An aspartate on a helix of the target meets three side chains of the starting nanobody at once. The target is the hydrogenase maturation factor HypA from an unclassified Candidatus Omnitrophota bacterium, possibly one domain of it. Every structure and every effect on binding described here is predicted by computation, not measured.

Target sequence: MHELSIVISLMDQIEDVARVNKLVKIDEIQLETGVLRQVIPEVMQEAFESVKLNTICENAVLTILEVPALVVCNKCKSQFEPAIDDFLCKNCNLADVKTLKGNEIILKAIIGDK

Starting nanobody: QVQLQESGGGLVQAGGSLRLSCAASGGIFSIYTMGWFRQAPGKEREFVAASRWGGSSTYYADSVRGRFTISRDNAKNTVYLEMNSLKPEDTAVYYCAASQNLGGEYREEDDYNFWGQGTQVTVSS

Here is the predicted structure of the unmutated complex.
């Protein structure tokens, strides 16, 4: 389970962004989590509540939205939303695909005070 | 949806200098990691340099370290690539890229979510 390491990386990014934008308090953080990352939102929330103490995020709300995967078939170039355990291209009947979306965690917004 | 527009490419003699610019519009510029990639004819696109969000860190490919400098101007939503001591092997189409990804090393194409259309740099001997 990498949820704690993801939250630690998030805090590092927030500190850098806050410094550049001269934020002294963070109120909300908005994340999108790709479904292929298999992140458990409740575990991330619990980790965030622990890590945020005595930081500029101490009173921040973490908002997590899971986003679907998107792949492209290497043979026919059709794009489709795979299931976690089913990457089969219905046109080619092959699982020869490239992932376009769904394996990343995206920092969408940071909302705070100057 | 950030949109990226490169400029500043051209023809330059070996040993010369050139500055590329990449203007970003849409989105929040300061939360993006900005990168430069290049693709020579017949080769795969390769990493050149990156400026991590907030300007906290910069990374360079070994082939350009000491010759190229990445910088950013958050007020203008612009990232730059200063290229010095140019060599014929630096000839390529240069692409600007932006990443919203959390926790990347930012050296691989798959770390980047948005791409410019590229600008040609040609270094003659």
């Amino acid at each position: 389970m990498h949820e704690l390491s993801i939250v630690i990386s998030l805090m590092d990014q927030i500190e850098d962004v806050a410094r550049v934008n001269k934020l002294v308090k963070i109120d909300e953080i908005q994340l999108e989590t790709g479904v292929l990352r298999q992140v458990i939102p409740e575990v991330m929330q619990e980790a965030f509540e622990s890590v945020k103490l005595n930081t500029i995020c101490e009173n921040a709300v973490l908002t997590i939205l899971e986003v679907p995967a998107l792949v492209v078939c290497n043979k026919c170039k059709s794009q489709f939303e795979p299931a976690i355990d089913d990457f089969l291209c219905k046109n080619c009947n092959l699982a020869d695909v490239k992932t376009l979306k769904g394996n990343e965690i995206i920092l969408k917004a940071i909302i705070g005070d100057k | 949806q950030v949109q990226l527009q490169e400029s500043g490419g051209g023809l330059v003699q070996a040993g010369g200098s050139l500055r590329l610019s990449c203007a970003a519009s849409g989105g929040i510029f300061s939360i993006y990691t900005m990168g430069w990639f290049r693709q020579a004819p017949g080769k795969e696109r390769e990493f050149v340099a990156a400026s991590r969000w907030g300007g906290s860190s910069t990374y360079y490919a070994d082939s350009v370290r000491g010759r190229f400098t990445i910088s950013r101007d958050n007020a203008k939503n612009t990232v730059y690539l200063e290229m010095n001591s140019l060599k014929p092997e630096d000839t390529a189409v240069y692409y600007c890229a932006a990443s919203q990804n959390l926790g990347g090393e930012y050296r691989e194409e798959d770390d980047y979510n948005f791409w410019g259309q590229g600008t040609q740099v040609t270094v003659s001997s």

Residues are numbered sequentially along each chain, not by an antibody scheme. The aspartate is the target's D16, touched by R52, W53 and S56 of the binder's CDR2. CDR1 lies farther along the same helix, while CDR3 bridges the helix and a target strand around I105. Each mutant is made from the running best and compared with it, and all changes are in the binder.

## Methionine at 100

The first mutant changes Q to M at position 100 in CDR3. Q100 packs against the target's I106, and its backbone hydrogen-bonds to that of L107. Predicted binding is reduced, and the complex has no reliable pose. Methionine is similar in length, so the loss of the polar amide may be what matters.

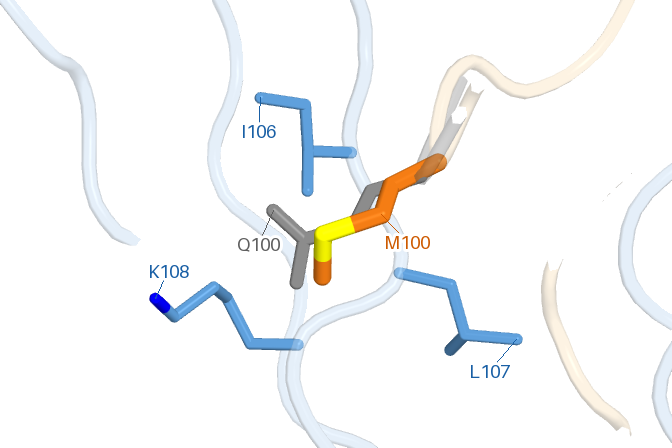
Q to M at position 100 near the target's I106, L107 and K108, with the old side chain gray, the new one orange and target residues blue. Dashes in these pictures mark polar contacts in a single prediction; a bond that most other predictions lack is treated as absent in the text.

## Tryptophan at 100

The same glutamine, resting on the target's I106, now changes from Q to W. This mutant is expected to be a much weaker binder, and its placement is uncertain. Both hydrophobic replacements fare poorly, which suggests that this strand edge prefers a slender, polar neighbor.

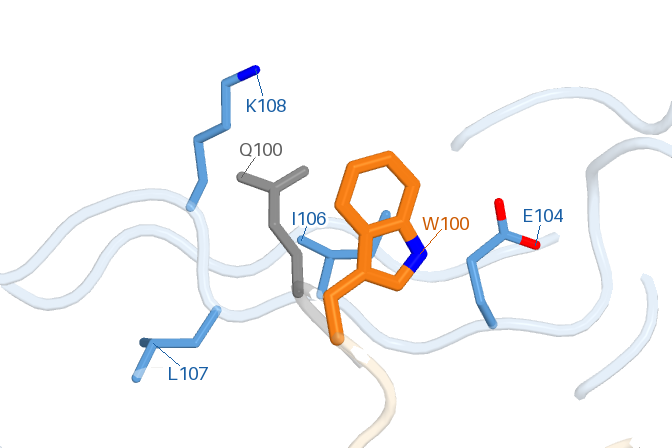
Q to W at position 100, with the target's E104, I106, L107 and K108.

## Arginine at 30

In CDR1, S to R at position 30 replaces a serine that hydrogen-bonds to the target's N21. Predicted binding is greatly reduced. No dependable pose emerges, but a long, charged side chain plausibly suits the nearby target valines, V17 and V20, badly.

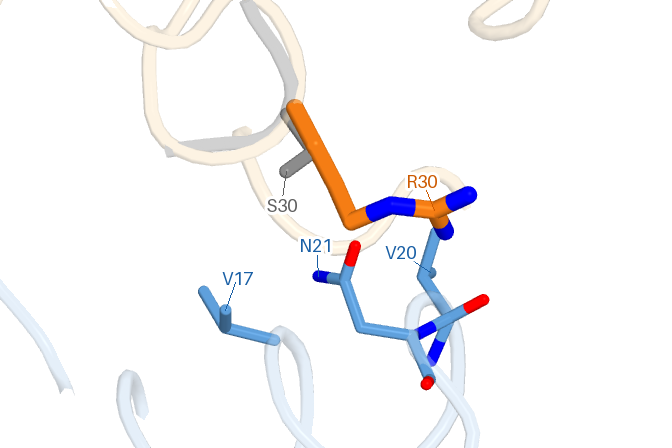
S to R at position 30, laid onto the earlier pose beside the target's V17, V20 and N21.

## Positions 52, 56 and 113

This mutant combines R to D at position 52, S to A at 56 and N to F at 113. R52 forms salt bridges with the target's D12 and D16, S56 hydrogen-bonds to D16, and N113 has no steady partner. Predicted binding is reduced, with no settled pose. An aspartate facing two aspartates probably causes repulsion, though no change is tested alone.

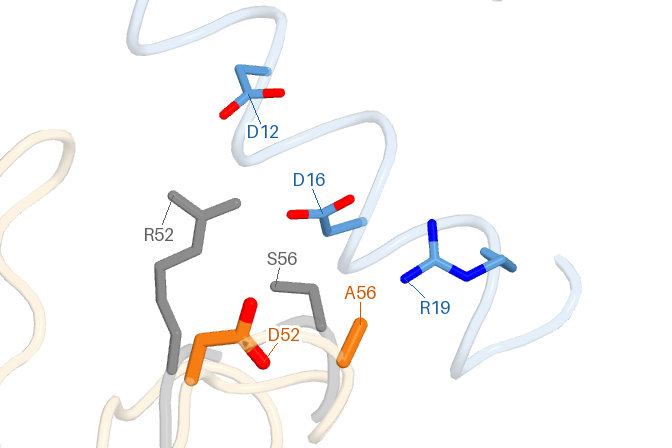
R to D at position 52 and S to A at 56, laid onto the earlier pose near the target's D12, D16 and R19.

## Isoleucine at 110

D to I at position 110 alters a CDR3 residue that only grazes the target's K98. Predicted binding is essentially unchanged, and the change is not kept. The isoleucine brushes T99 instead. The binder's N74 gains contact with the target's V20, while its N101 loses contact with E104. Position 110 seems too peripheral to matter much.

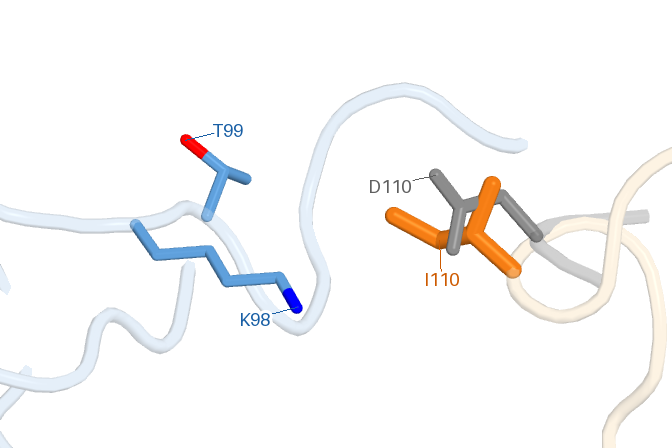
D to I at position 110, with the target's K98 and T99.

## Tryptophan at 102

Next comes L to W at position 102. The leucine nestles among the target's S9, L10, Q13 and I105, and pairs with I105 through backbone hydrogen bonding. A much weaker binder is expected, and no trustworthy pose is found. The space between helix and strand is probably too tight for an indole ring.

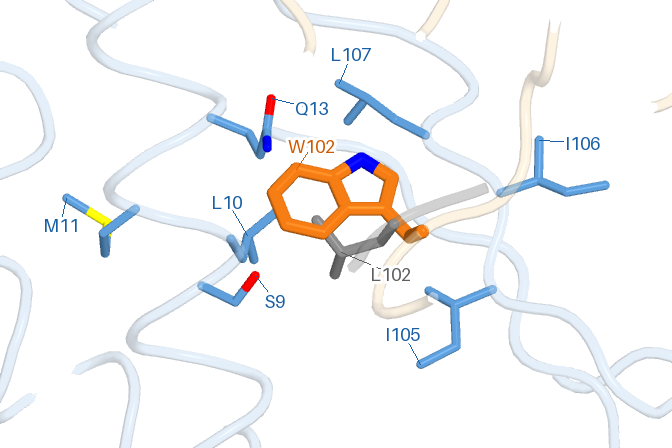
L to W at position 102 among the target's S9, L10, Q13, I105 and their neighbors.

## Positions 56, 102 and 113

Here the changes are S to D at position 56, L to G at 102 and N to P at 113. S56 touches the target's D16, L102 sits between helix and strand, and N113 makes no lasting contact. Predicted binding is sharply reduced, leaving the pose unresolved. Any of the three could contribute: aspartate puts like charge by D16, glycine removes the leucine's packing, and proline constrains the loop.

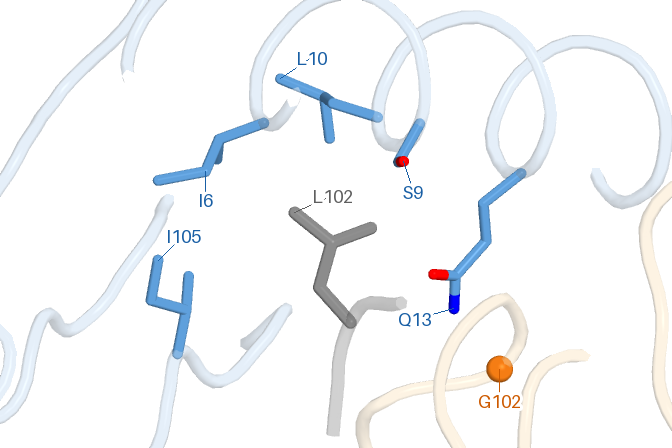
L to G at position 102, laid onto the earlier pose among the target's I6, S9, L10, Q13 and I105.

## Arginine at 101

N to R at position 101 replaces an asparagine that lies against the target's E104. The mutant is expected to be a weaker binder. Arginine could in principle pair with that glutamate, but no firm pose supports this. A compact residue may fit better so close to the strand.

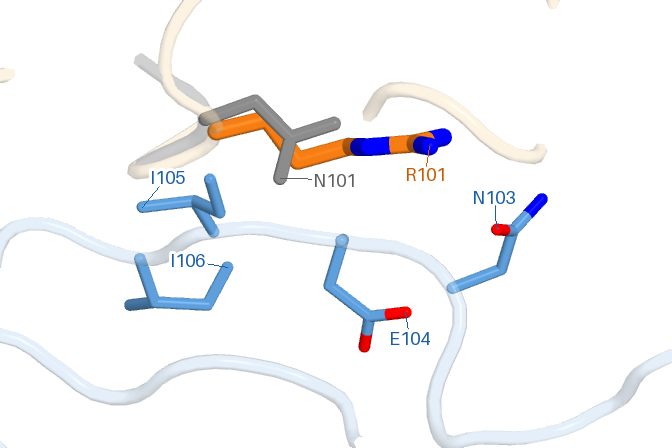
N to R at position 101, with the target's strand-side residues N103 through I106.

## Positions 54, 56 and 101

This mutant carries G to F at position 54, S to T at 56 and N to K at 101. The old residues respectively skim the target's V20, hydrogen-bond to D16 and pack against E104. Predicted binding is greatly reduced, and the binder cannot be placed reliably. The lysine echoes the previous mutant, but the bulky ring at 54 or the threonine may also be responsible.

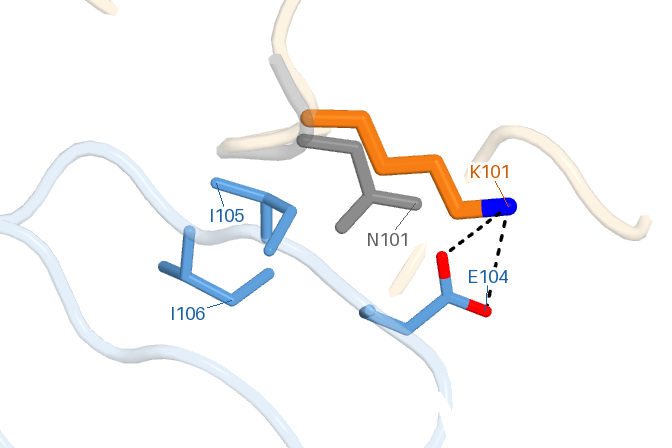
N to K at position 101, with the target's E104, I105 and I106.

## Positions 52, 54 and 56

CDR2 takes R to G at position 52, G to S at 54 and S to G at 56. R52 and S56 both engage the target's D16, R52 also reaches D12, and G54 lightly touches V20. The result is expected to be a far weaker binder, without a clear pose. Stripping partners from the aspartates is a likely cause, although the changes cannot be separated.

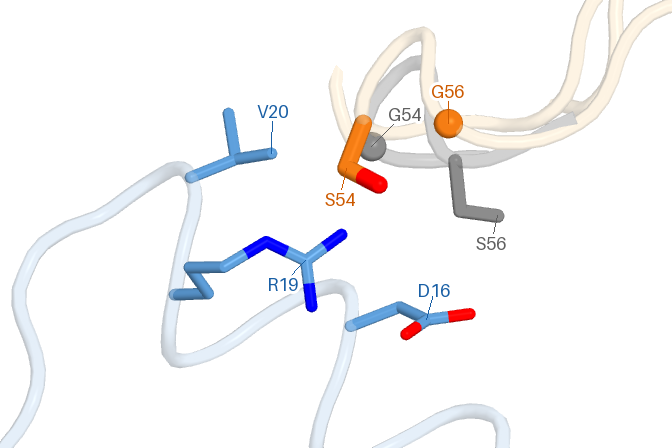
G to S at position 54 and S to G at 56, laid onto the earlier pose near the target's D16, R19 and V20.

## Histidine at 56

S to H at position 56 is made alone, replacing the hydroxyl that bonds to the target's D16. Predicted binding is reduced, and the pose is uncertain. Histidine is mostly uncharged at neutral pH, so it may give up the serine's hydrogen bond and offer little in return.

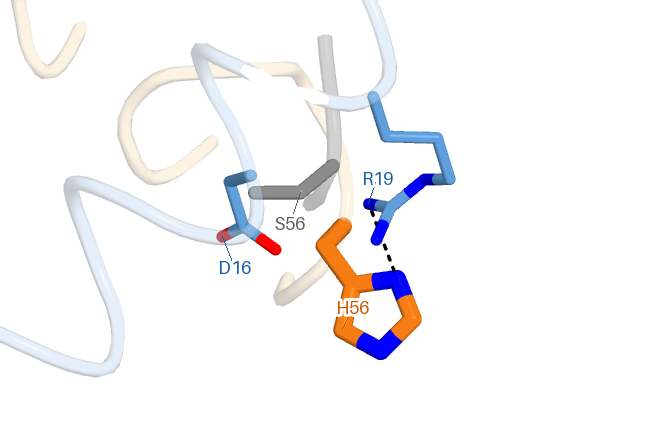
S to H at position 56, with the target's D16 and R19.

## Tyrosine at 31

I to Y at position 31 exchanges a CDR1 residue that packs against the target's V17. A weaker binder is expected. With no convincing pose to inspect, one can only suspect that the larger ring fits poorly between helix and strand.

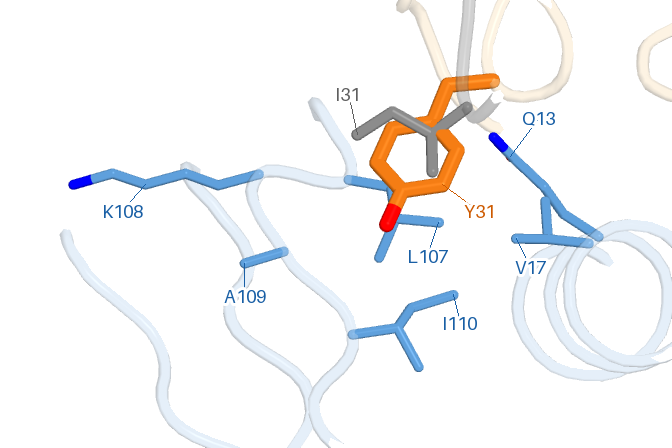
I to Y at position 31, with the target's Q13, V17 and L107 through I110.

## Isoleucine at 30

S to I at position 30 removes the serine's hydrogen bond to the target's N21. Predicted binding is improved, and this mutant becomes the running best. I30 packs against both V17 and N21, while the binder's I31 leaves V17. The binder's N74 now hydrogen-bonds to N21, and its I28 reaches A109. Unlike arginine, isoleucine offers a compact nonpolar surface, which probably suits this stretch of helix.

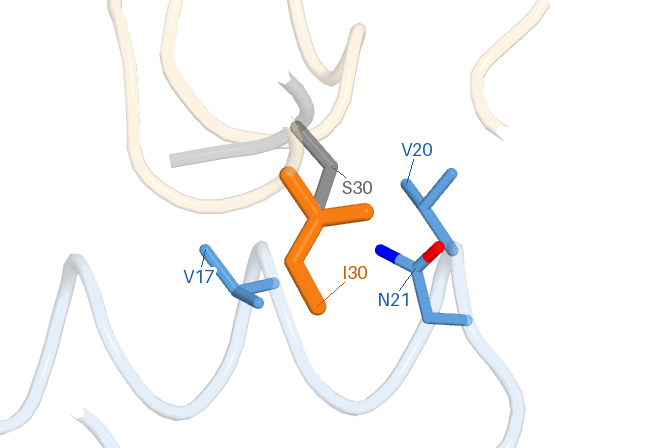
S to I at position 30, with the target's V17, V20 and N21.

## Lysine at 113

N to K at position 113 alters a CDR3 residue that, in the running best, just grazes the target's I106. Predicted binding is greatly reduced, and no stable pose is found. So slight a contact does not explain the loss.

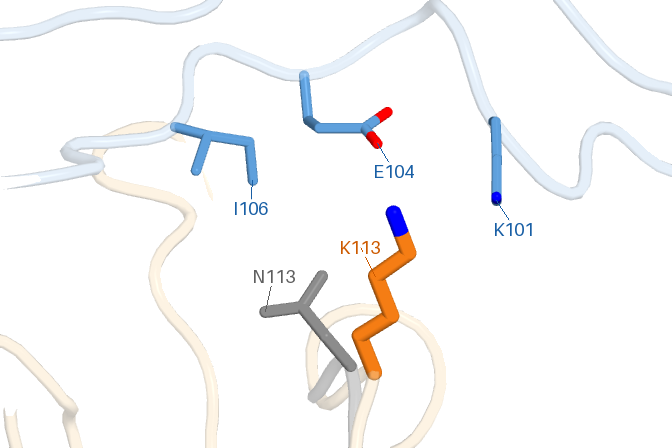
N to K at position 113, laid onto the earlier pose near the target's K101, E104 and I106.

## Arginine at 56

S to R at position 56 replaces a serine that now simply packs against the target's D16. This mutant is expected to be a much stronger binder and becomes the running best. R56 forms salt bridges with D12 and D16, packs along D12 and hydrogen-bonds to its backbone. The pose shifts: the binder's I30 moves from N21 to D16 and V20, I31 trades L107 for Q13, and I28 leaves A109. Arginine likely succeeds where histidine does not because it has both the reach and the charge to engage two aspartates one helical turn apart.

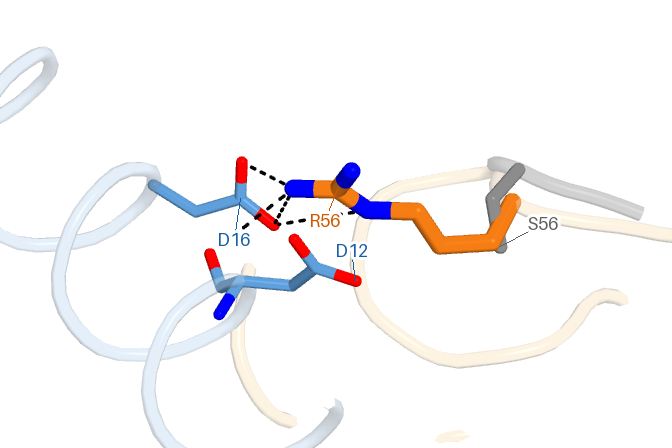
S to R at position 56 beside the target's D12 and D16, with the old binder laid onto the new pose.

## Positions 53, 104 and 105

This mutant joins W to H at position 53, G to V at 104 and E to P at 105. W53 packs against the target's S9, D12 and Q13, while the other two have no steady contact. Predicted binding is improved, and all three changes pass into the running best.

H53 keeps only Q13, V104 brushes the target's R37, and P105 has no regular partner. The binder's R52 gains a salt bridge with D12, and its N101 and the backbone of L102 hydrogen-bond to R37, though I30 leaves V20. Valine and proline may stiffen CDR3 while histidine makes room at the helix, but the credit cannot be divided.

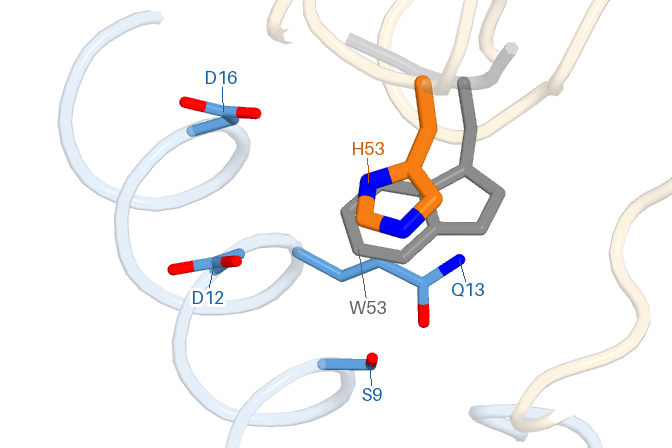
W to H at position 53, with the target's S9, D12, Q13 and D16.

## Positions 53, 103 and 113

The changes are H to N at position 53, G to S at 103 and N to S at 113. H53 rests on the target's Q13, the G103 backbone hydrogen-bonds to R37, and N113 now hydrogen-bonds to the target's E104. Predicted binding is sharply reduced. N53 only grazes D16, S103 only grazes S9 and R37, and S113 has no steady contact. The binder's I30 regains V20, but R52 loses its salt bridge to D12, and R56 loses its packing and backbone bond there. The loss probably reflects several weakened contacts together.

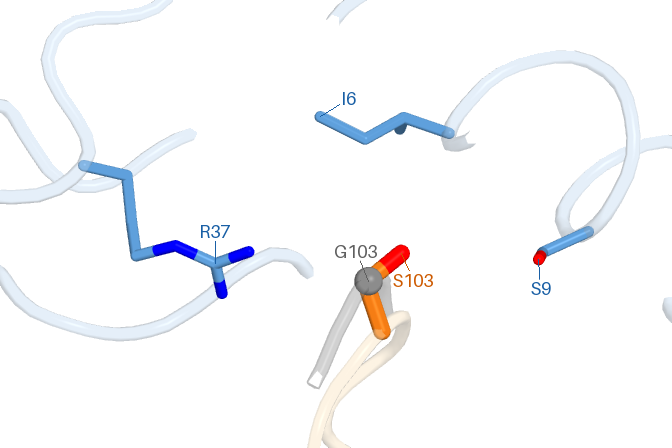
G to S at position 103, with the target's I6, S9 and R37.

## Arginine at 104

V to R at position 104 replaces the binder valine that lightly touches the target's R37. A much weaker binder is expected, with no dependable pose. Repulsion between the two arginines is a reasonable inference.

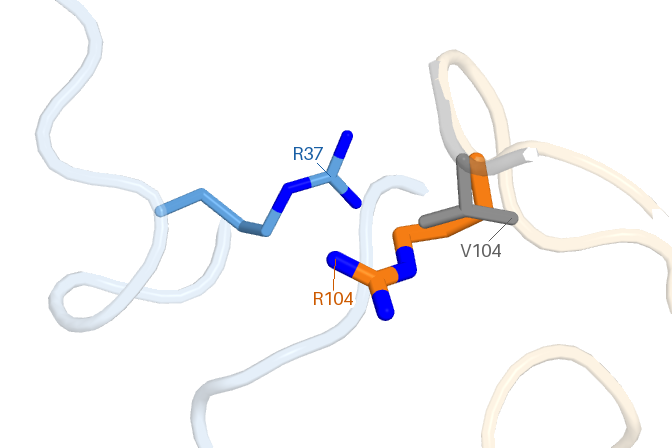
V to R at position 104, with the target's R37.

## Asparagine at 54

G to N at position 54 adds a side chain where glycine skims the target's D16. Predicted binding is greatly reduced. N54 makes only glancing contact with D12 and D16. The binder's H53 gains contacts with both, and I30 moves from D16 to V20, but R52 loses its salt bridge to D12 and R56 its bond to that residue's backbone. Glycine may permit the loop shape that aims both arginines, consistent with the poor results of the other mutants altered here.

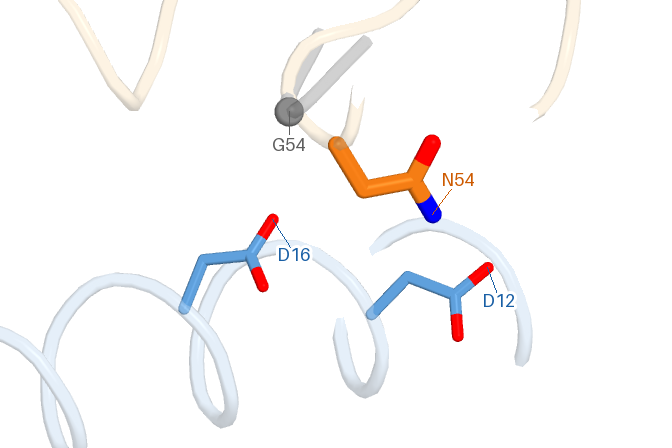
G to N at position 54, with the target's D12 and D16.

## What the target wants

The overall best design carries I30, H53, R56, V104 and P105. It has a confidently modelled interface and is expected to be a much stronger binder than the start.

Final sequence: QVQLQESGGGLVQAGGSLRLSCAASGGIFIIYTMGWFRQAPGKEREFVAASRHGGRSTYYADSVRGRFTISRDNAKNTVYLEMNSLKPEDTAVYYCAASQNLGVPYREEDDYNFWGQGTQVTVSS

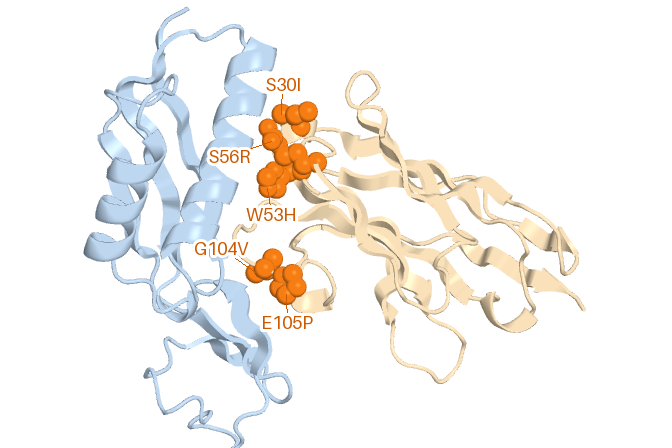
The whole final complex, with the target pale blue, the binder pale orange and the side chains that differ from the start as orange spheres.

On the target helix, the predictions favor arginines at binder positions 52 and 56 facing D12 and D16, even though R56 lies near the target's R19. They favor glycine at 54 and isoleucines at 30 and 31. Histidine at 53 rests on Q13, but is supported only together with V104 and P105.

In CDR3, the predictions favor leucine at 102 between helix and strand, glutamine at 100 against the target's I106, and asparagines at 101 and 113 beside its E104. N101 and the backbone of L102 and G103 hold the target's R37. The predictions argue against large aromatic rings at 31, 100 and 102, and against positive charge at 30, 101, 104 and 113. Acidic residues facing the aspartates also look unfavorable, though they appear only in combined mutants.